# Side-chain replacements in a minibinder against Rhodococcus nitroreductase

The binder covered a largely helical surface of Rhodococcus nitroreductase, where aromatic and aliphatic side chains lay among charged ones, including several arginines. All structures and binding outcomes here were predicted by computation, and none was measured.

Target sequence: MSTMVSEQTKARIQHDLDARFGRFGVWLYRVTRGRIVRPWGRRVLVLTTRGRRTGMARSVLLQYFPDGTDRIVVAANSGRPTHPAWYHNLTATPEATVEVDGHTLTVRAVELTDAEAKHWWPRVVAIAPSYAKVPERTTRRIPLIRLVPVV

Starting binder, 89 residues in five helices: SEELIAIAANSDDKQESLRAMAHLFYDFFSEDDESVASVDKQAFADEVGELAFAAFEENDKQGGNDEFFMQAFKEAFLEALEKLLQQQQ

A model of the two together, with the target as the first chain:
């Protein structure tokens, strides 16, 4: 009896965990004004997109790769066979908001061409080696998105 | 709590920071889950903190990233919850 309850509880929590962890990560980033990233040593931002179906704001915490004033993000979705929701949202509505380094910016998303993405991929892997495993997990093309500040 | 947030964000002791984060996550998650709410918060935070710290140390040595850390923390969460639910049942 207790084993079945524990397994049911574990399965339910695991099913919900990614979404809840995502919301928790964004909340923690915001209340700490971006300070929570220090244990990871990573450049991260909160990207807020307009939901494709709902029209409602959707926020996600993403690692980024700087290119001057632009920031590159990777639609890796942990190597899953489908693109992440924020990628689809940006395809529908390329204007978005970024919270980074204590600032809030309006950006326009521009997808890198295949040639540009091929050029950038070695740098992504050099900074974040775990991304090298993403193409091994899926056959879908992994989009790279340039977030361009709009003044 | 403001104090817990400050510890999670600012502590030079990574294990203390991770324990504080586990407390914050417990509060965030337990509002919607009776099973989580039924386990002792301090015991949960200690167990998650220990498991996550060990994983973080190993990941850091190998040039870890945010994705690995988040996965390790989620796994520590589930492992701690399962253990504590069994001990309380």
């Amino acid at each position: 009896m207790s084993t079945m309850v524990s397994e049911q509880t574990k399965a339910r929590i695991q099913h919900d965990l990614d979404a809840r962890f995502g919301r928790f990560g964004v909340w923690l980033y915001r209340v700490t004004r971006g300070r929570i990233v220090r244990p990871w040593g990573r450049r991260v931002l909160v990207l807020t997109t307009r939901g494709r179906r709902t029209g409602m704001a959707r926020s996600v915490l993403l690692q980024y790769f700087p290119d001057g004033t632009d920031r590159i993000v990777v639609a890796a979705n942990s190597g899953r066979p489908t693109h992440p929701a924020w990628y689809h949202n940006l395809t529908a509505t390329p204007e978005a908001t970024v919270e980074v380094d204590g600032h809030t910016l309006t950006v326009r998303a521009v997808e890198l061409t295949d040639a540009e993405a091929k050029h950038w991929w070695p740098r992504v892997v050099a900074i974040a080696p775990s991304y090298a495993k993403v193409p091994e997990r899926t056959t879908r093309r992994i989009p790279l998105i340039r977030l361009v500040p709009v003044v | 709590s403001e104090e817990l947030i400050a510890i999670a964000a600012n502590s030079d002791d990574k294990q203390e920071s991770l324990r504080a984060m586990a407390h914050l996550f417990y509060d965030f998650f337990s509002e919607d889950d009776e099973s989580v709410a039924s386990v002792d918060k301090q015991a949960f935070a200690d167990e998650v903190g220990e498991l996550a710290f060990a994983a973080f140390e190993e990941n850091d040595k190998q040039g870890g990233n945010d994705e690995f850390f988040m996965q390790a923390f989620k796994e520590a969460f589930l492992e701690a919850l399962e253990k504590l639910l069994q001990q309380q049942q």

Each mutant was made from the best design so far and compared with it. Replacements, always in the binder, were carried forward only where stated.

## Leu24Ala+Gln89Ile

Leu24 in helix 2 rested on target Phe24, while the terminal Gln89 had no lasting contact. Predicted affinity was compromised. The mutant could not be placed reliably, but alanine may have been too short to cover the target ring.

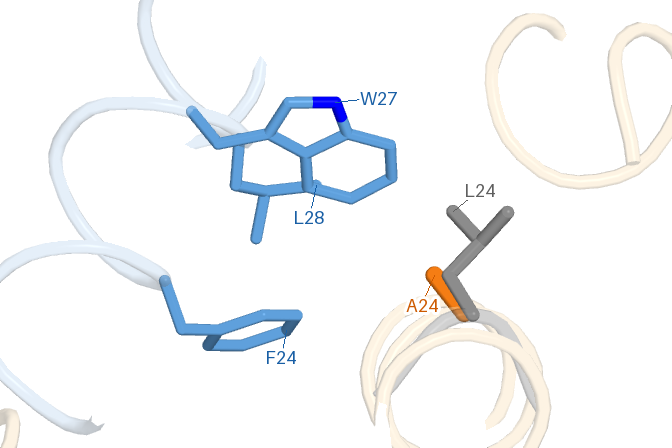
Leu24Ala is shown with the old side chain gray, the new one orange, and target Phe24, Trp27 and Leu28 blue. Here and below, any dashes link polar atoms that lie close in one sampled model; a bond that most other predictions lack is treated as absent in the text.

## Asp32Ile+Lys74Ala

Asp32 in helix 2 formed a salt bridge with target Arg20. Lys74 in helix 5 formed another with target Asp18 and lay against target Leu17 and Phe21. Following these replacements, the binder was predicted to bind more weakly. Its placement was uncertain, and removing either charge could have been responsible.

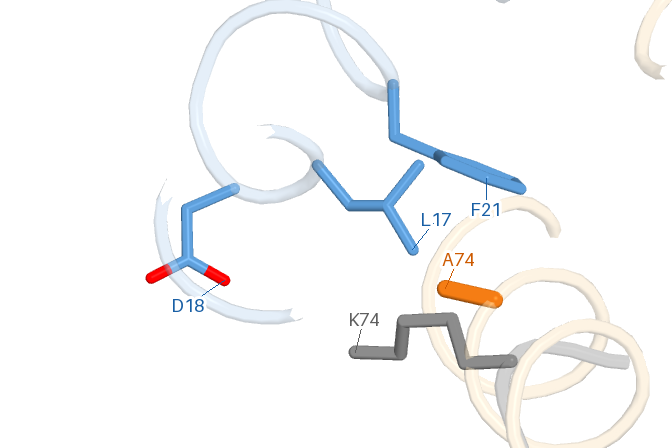
Lys74Ala is shown with target Leu17, Asp18 and Phe21.

## Ile5Tyr

Ile5 in helix 1 sat against target Trp27 and Val31. Modelling suggested far poorer binding. No dependable arrangement emerged, but tyrosine was plausibly too bulky for this hydrophobic patch.

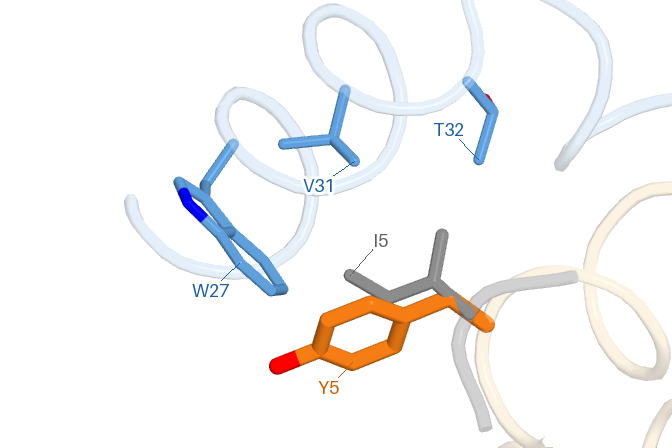
Ile5Tyr is shown with target Trp27, Val31 and Thr32.

## Phe28Arg+Phe69Tyr

Phe28 in helix 2 contacted target Arg23 and Phe24, and Phe69 in helix 5 met target Trp40. Against the best design so far, the computed outcome was a loss. The new contacts were unresolved. A positive charge beside target Arg23 may have been unfavorable, although the added hydroxyl could also have contributed.

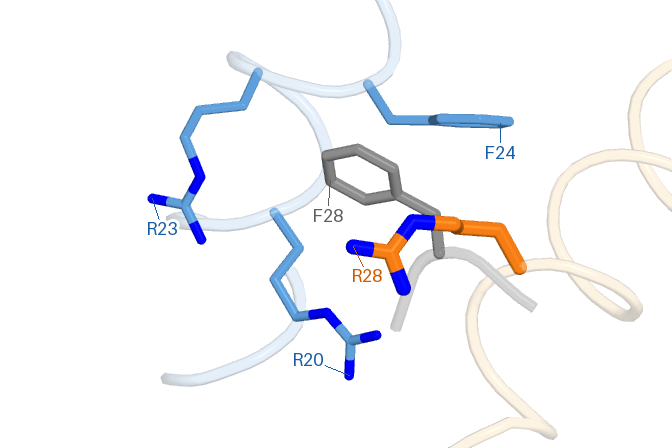
Phe28Arg is shown with target Arg20, Arg23 and Phe24.

## Phe25Ala

Phe25 in helix 2 touched target Phe21 and Phe24. Predicted affinity improved, and Phe25Ala was carried forward. Ala25 still met target Phe24, and binder Phe29 gained a backbone hydrogen bond to target Arg20, although binder Asn10 lost its bond to target Arg35. Removing a ring probably relieved crowding among the aromatic side chains.

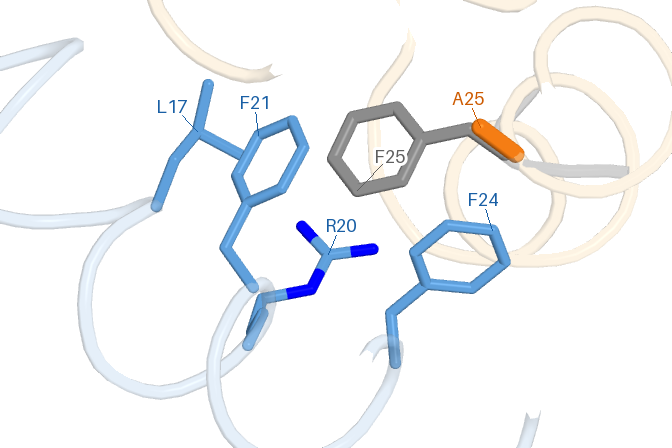
Phe25Ala is shown with target Leu17, Arg20, Phe21 and Phe24.

## Gln62Ala

Gln62 in helix 4 grazed target Pro129. After the replacement, the binder was expected to bind about as strongly as before. Ala62 brushed target Ser130, and hydrogen bonds formed from binder Asn10 and Gly64 to target Arg35 and Ser130, respectively. The glutamine apparently contributed little.

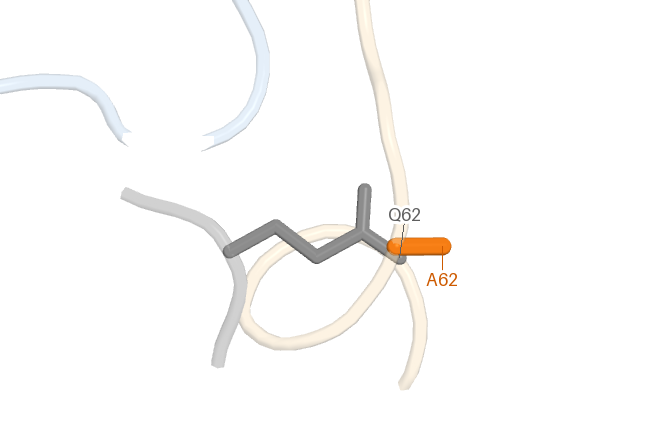
Gln62Ala is shown with the old binder superimposed on the new pose.

## Leu18Met+Phe29Tyr

In helix 2, Leu18 touched target Trp40, while Phe29 nestled among target Leu17, Arg20, Phe21 and Phe24. The calculation pointed to far poorer binding. Met18 kept its contact, but Tyr29 lost target Leu17 and hydrogen-bonded to the backbone of target Arg20 and Phe21. These bonds may not have repaid the cost of burying a hydroxyl, though the methionine's effect was not separated.

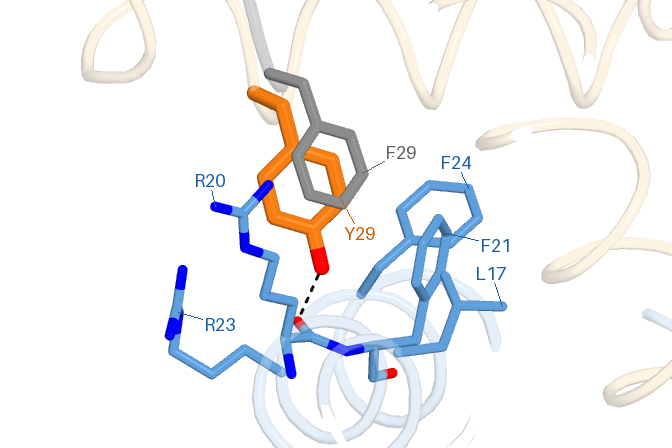
Phe29Tyr is shown with target Leu17, Arg20, Phe21 and Phe24.

## Ser11Trp+Gly63Phe

Both loop residues made only glancing contact, Ser11 with target Pro39 and Gly63 with target Ile127, Ala128 and Pro129. The predicted outcome was neither a gain nor a loss. Trp11 lay across target Ile36, Pro39 and Trp40 and hydrogen-bonded to the backbone of that isoleucine, while Phe63 skimmed target Arg42 and Ser130. The contacts did not explain the lack of benefit.

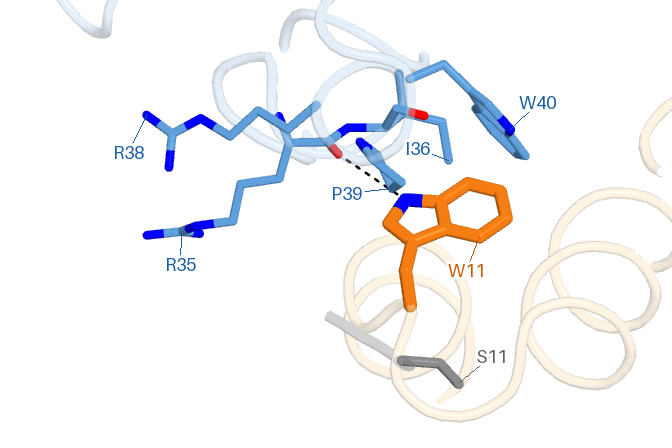
Ser11Trp is shown with target Ile36, Pro39 and Trp40.

## Leu18Val+Glu82Leu

Leu18 leaned on target Trp40, and Glu82 in helix 5 formed a salt bridge with target Lys10. Computed affinity was essentially unaltered. Val18 and Leu82 lay against the same partners, with mixed contact changes elsewhere. The salt bridge seemed dispensable, as exposed ion pairs often are.

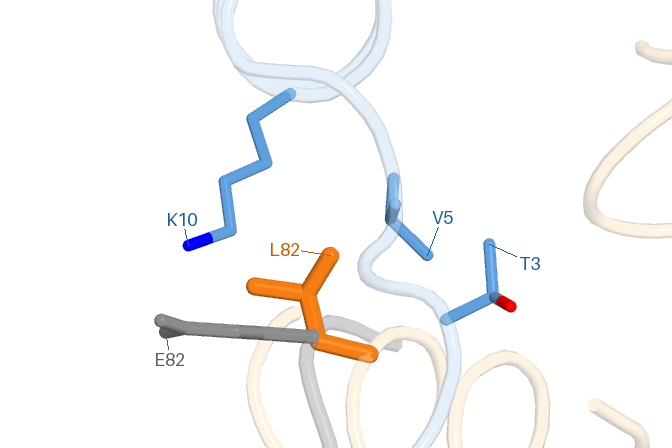
Glu82Leu is shown with target Thr3, Val5 and Lys10.

## Gly64Tyr

The loop residue Gly64 scarcely reached target Arg42 and Ile127. With tyrosine there, the binder was predicted to bind much as before. Tyr64 made a backbone hydrogen bond to target Arg42, but its ring apparently found nothing to grip.

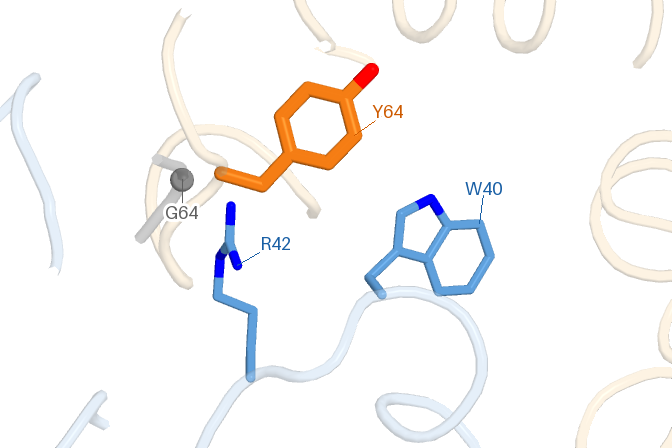
Gly64Tyr is shown with target Trp40 and Arg42.

## Asp32Glu+Met70Gln

Asp32 now only brushed target Arg20, and Met70 in helix 5 rested on target Gly25. Modelling suggested roughly unchanged binding. Glu32 remained marginal, Gln70 grazed target Phe21, Gly22 and Leu61, and binder Asn10 regained its bond to target Arg35. Neither replaced side chain appeared decisive.

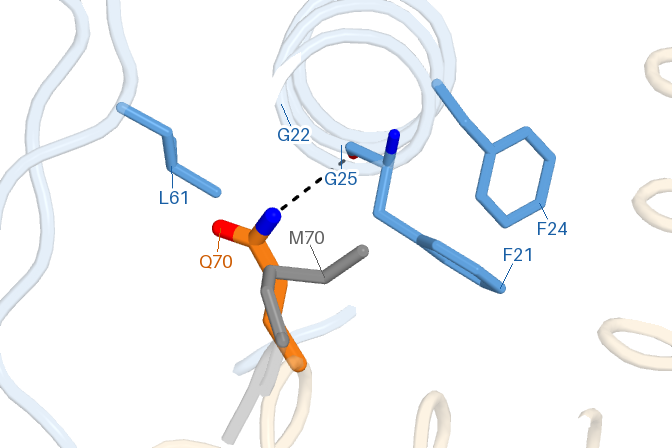
Met70Gln is shown with target Phe21, Gly22, Gly25 and Leu61.

## Met21Ile+Phe68Glu

Met21 in helix 2 contacted target Leu28 and Ile36, whereas Phe68 in helix 5 had no consistent partner. Relative to the best design so far, the predicted outcome was a large gain, and both replacements were kept. Ile21 added target Phe24 to its contacts, and Glu68 hydrogen-bonded to target Ser130. Binder Ala9, Asn10 and Gly63 also gained hydrogen bonds to target Arg38, Arg35 and Ser130, respectively. A snugger hydrophobic fit, polar anchoring or both may have helped.

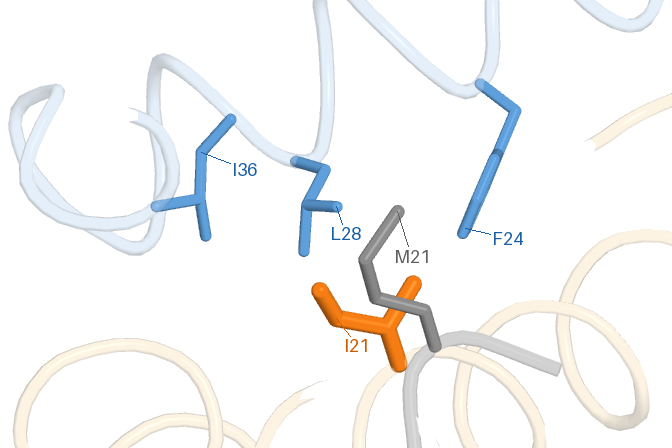
Met21Ile is shown with target Phe24, Leu28 and Ile36.

## Ile21Thr+Phe73Tyr

Ile21 spanned target Phe24, Leu28 and Ile36, and Phe73 in helix 5 met target Phe21 and Phe24. Predicted affinity fell. Thr21 retained only target Phe24, and Tyr73 only target Phe21. Both replacements brought hydroxyls to a nonpolar surface, which probably loosened the fit.

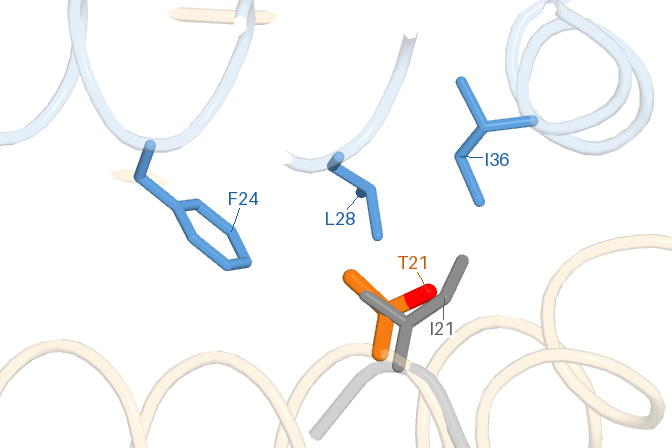
Ile21Thr is shown with target Phe24, Leu28 and Ile36.

## Asn10His+Asp60Ala

Asn10 in helix 1 hydrogen-bonded to target Arg35 and Arg38. Asp60 in helix 4 touched target Trp40 and formed a salt bridge with target Arg42. Following both replacements, the binder was expected to bind about equally well. His10 lay against target Arg35, and Ala60 hardly reached target Trp40, so the lost polar contacts seemed nonessential.

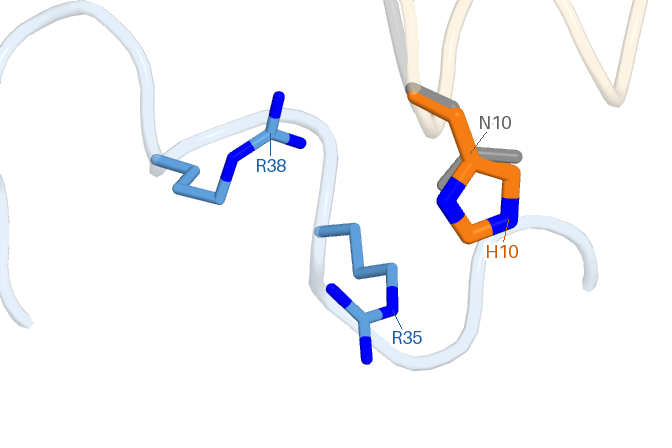
Asn10His is shown with target Arg35 and Arg38.

## Ala8Tyr+Lys74Val

Ala8 in helix 1 skimmed target Thr32 and Ile36, while Lys74 paired with target Asp18 and touched target Phe21. The calculation suggested poorer binding. Tyr8 engaged both its neighbors more closely, but binder Ala9 and Asn10 lost backbone bonds to target Arg38. Val74 kept only the aromatic contact. Either a displaced helix 1 or the missing salt bridge could explain the decline.

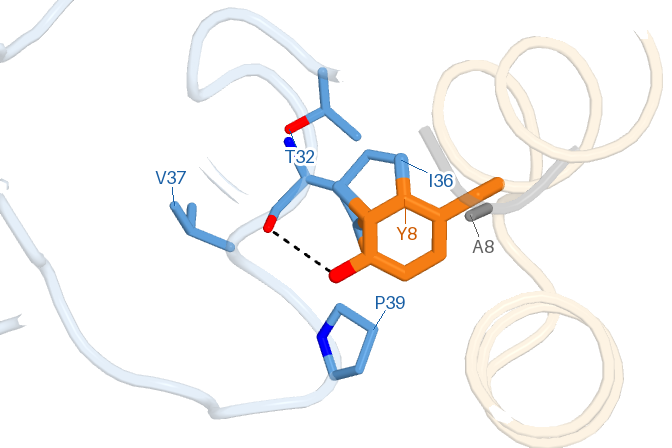
Ala8Tyr is shown with target Thr32, Ile36, Val37 and Pro39.

## Phe28Ile+Lys74Tyr

Phe28 covered target Arg23, Phe24 and Trp27, and Lys74 held its salt bridge to target Asp18. Compared with the best design so far, the computed outcome was a large loss. Ile28 no longer reached target Arg23. Tyr74 lay against target Leu17, Asp18 and Phe21, exchanging the salt bridge for hydrogen bonds to the target backbone. Distant bonds to target Arg38, Ser130 and Tyr131 also disappeared, suggesting that one or both replacements shifted the binder.

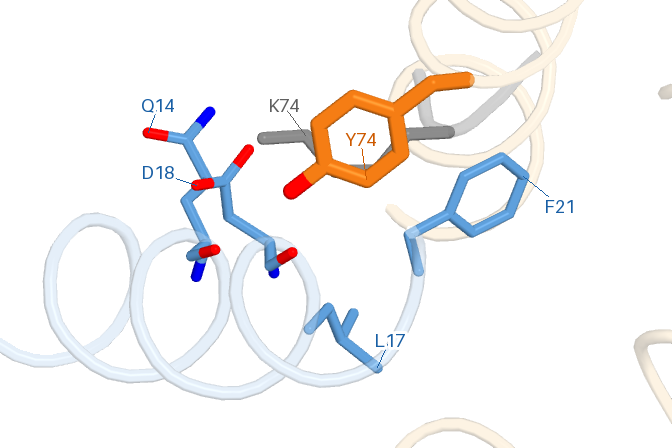
Lys74Tyr is shown with target Gln14, Leu17, Asp18 and Phe21.

## Phe53His+Asp66Phe

Phe53 in helix 4 lacked a stable contact, and Asp66 in helix 5 hydrogen-bonded to target Gln63 and Tyr131. Predicted affinity improved, and both replacements were retained. His53 reached target Trp40, while Phe66 settled on target strand residues Val44, Leu61 and Gln63, keeping a backbone bond to the last. Added burial at either site probably outweighed the loss of backbone bonds from binder Ala9, Asn10 and Ser11 to target Arg38.

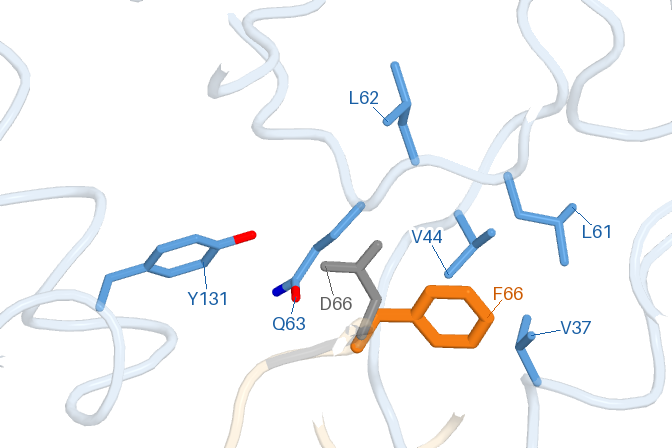
Asp66Phe is shown with target Val44, Leu61, Gln63 and Tyr131.

## Met21Ile+Phe25Ala+Phe53His+Asp66Phe+Phe68Glu

The best design overall carried these five replacements and was predicted to bind far better than the start, with a confidently modelled interface.

Final sequence: SEELIAIAANSDDKQESLRAIAHLAYDFFSEDDESVASVDKQAFADEVGELAHAAFEENDKQGGNFEEFMQAFKEAFLEALEKLLQQQQ

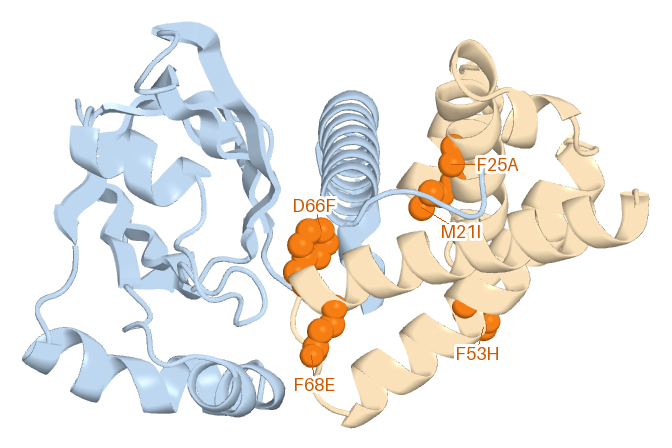
The whole complex is shown with the target pale blue, the binder pale orange, and side chains differing from the start as orange spheres.

## What the predictions favored

The predictions favored a closely fitted hydrophobic face. Binder Ile21, Leu24, Phe28, Phe29 and Phe73 surrounded target Phe24, and binder Ile5 covered target Trp27 and Val31. Single replacements supported alanine over phenylalanine at binder position 25 and isoleucine over tyrosine at position 5.

Around this core, paired replacements favored binder Lys74 opposite target Asp18, Phe66 on the target strands, His53 against target Trp40, and a hydrogen-bonding Glu68 beside target Ser130, although none was tested alone. Binder positions 10, 11, 60, 62 to 64, 70 and 82 tolerated the changes tried.

The features to avoid, by these predictions, were excess bulk at binder positions 5 and 25, hydroxyls or charges within the hydrophobic face, and removal of Lys74. Extra contacts alone did not ensure better predicted binding.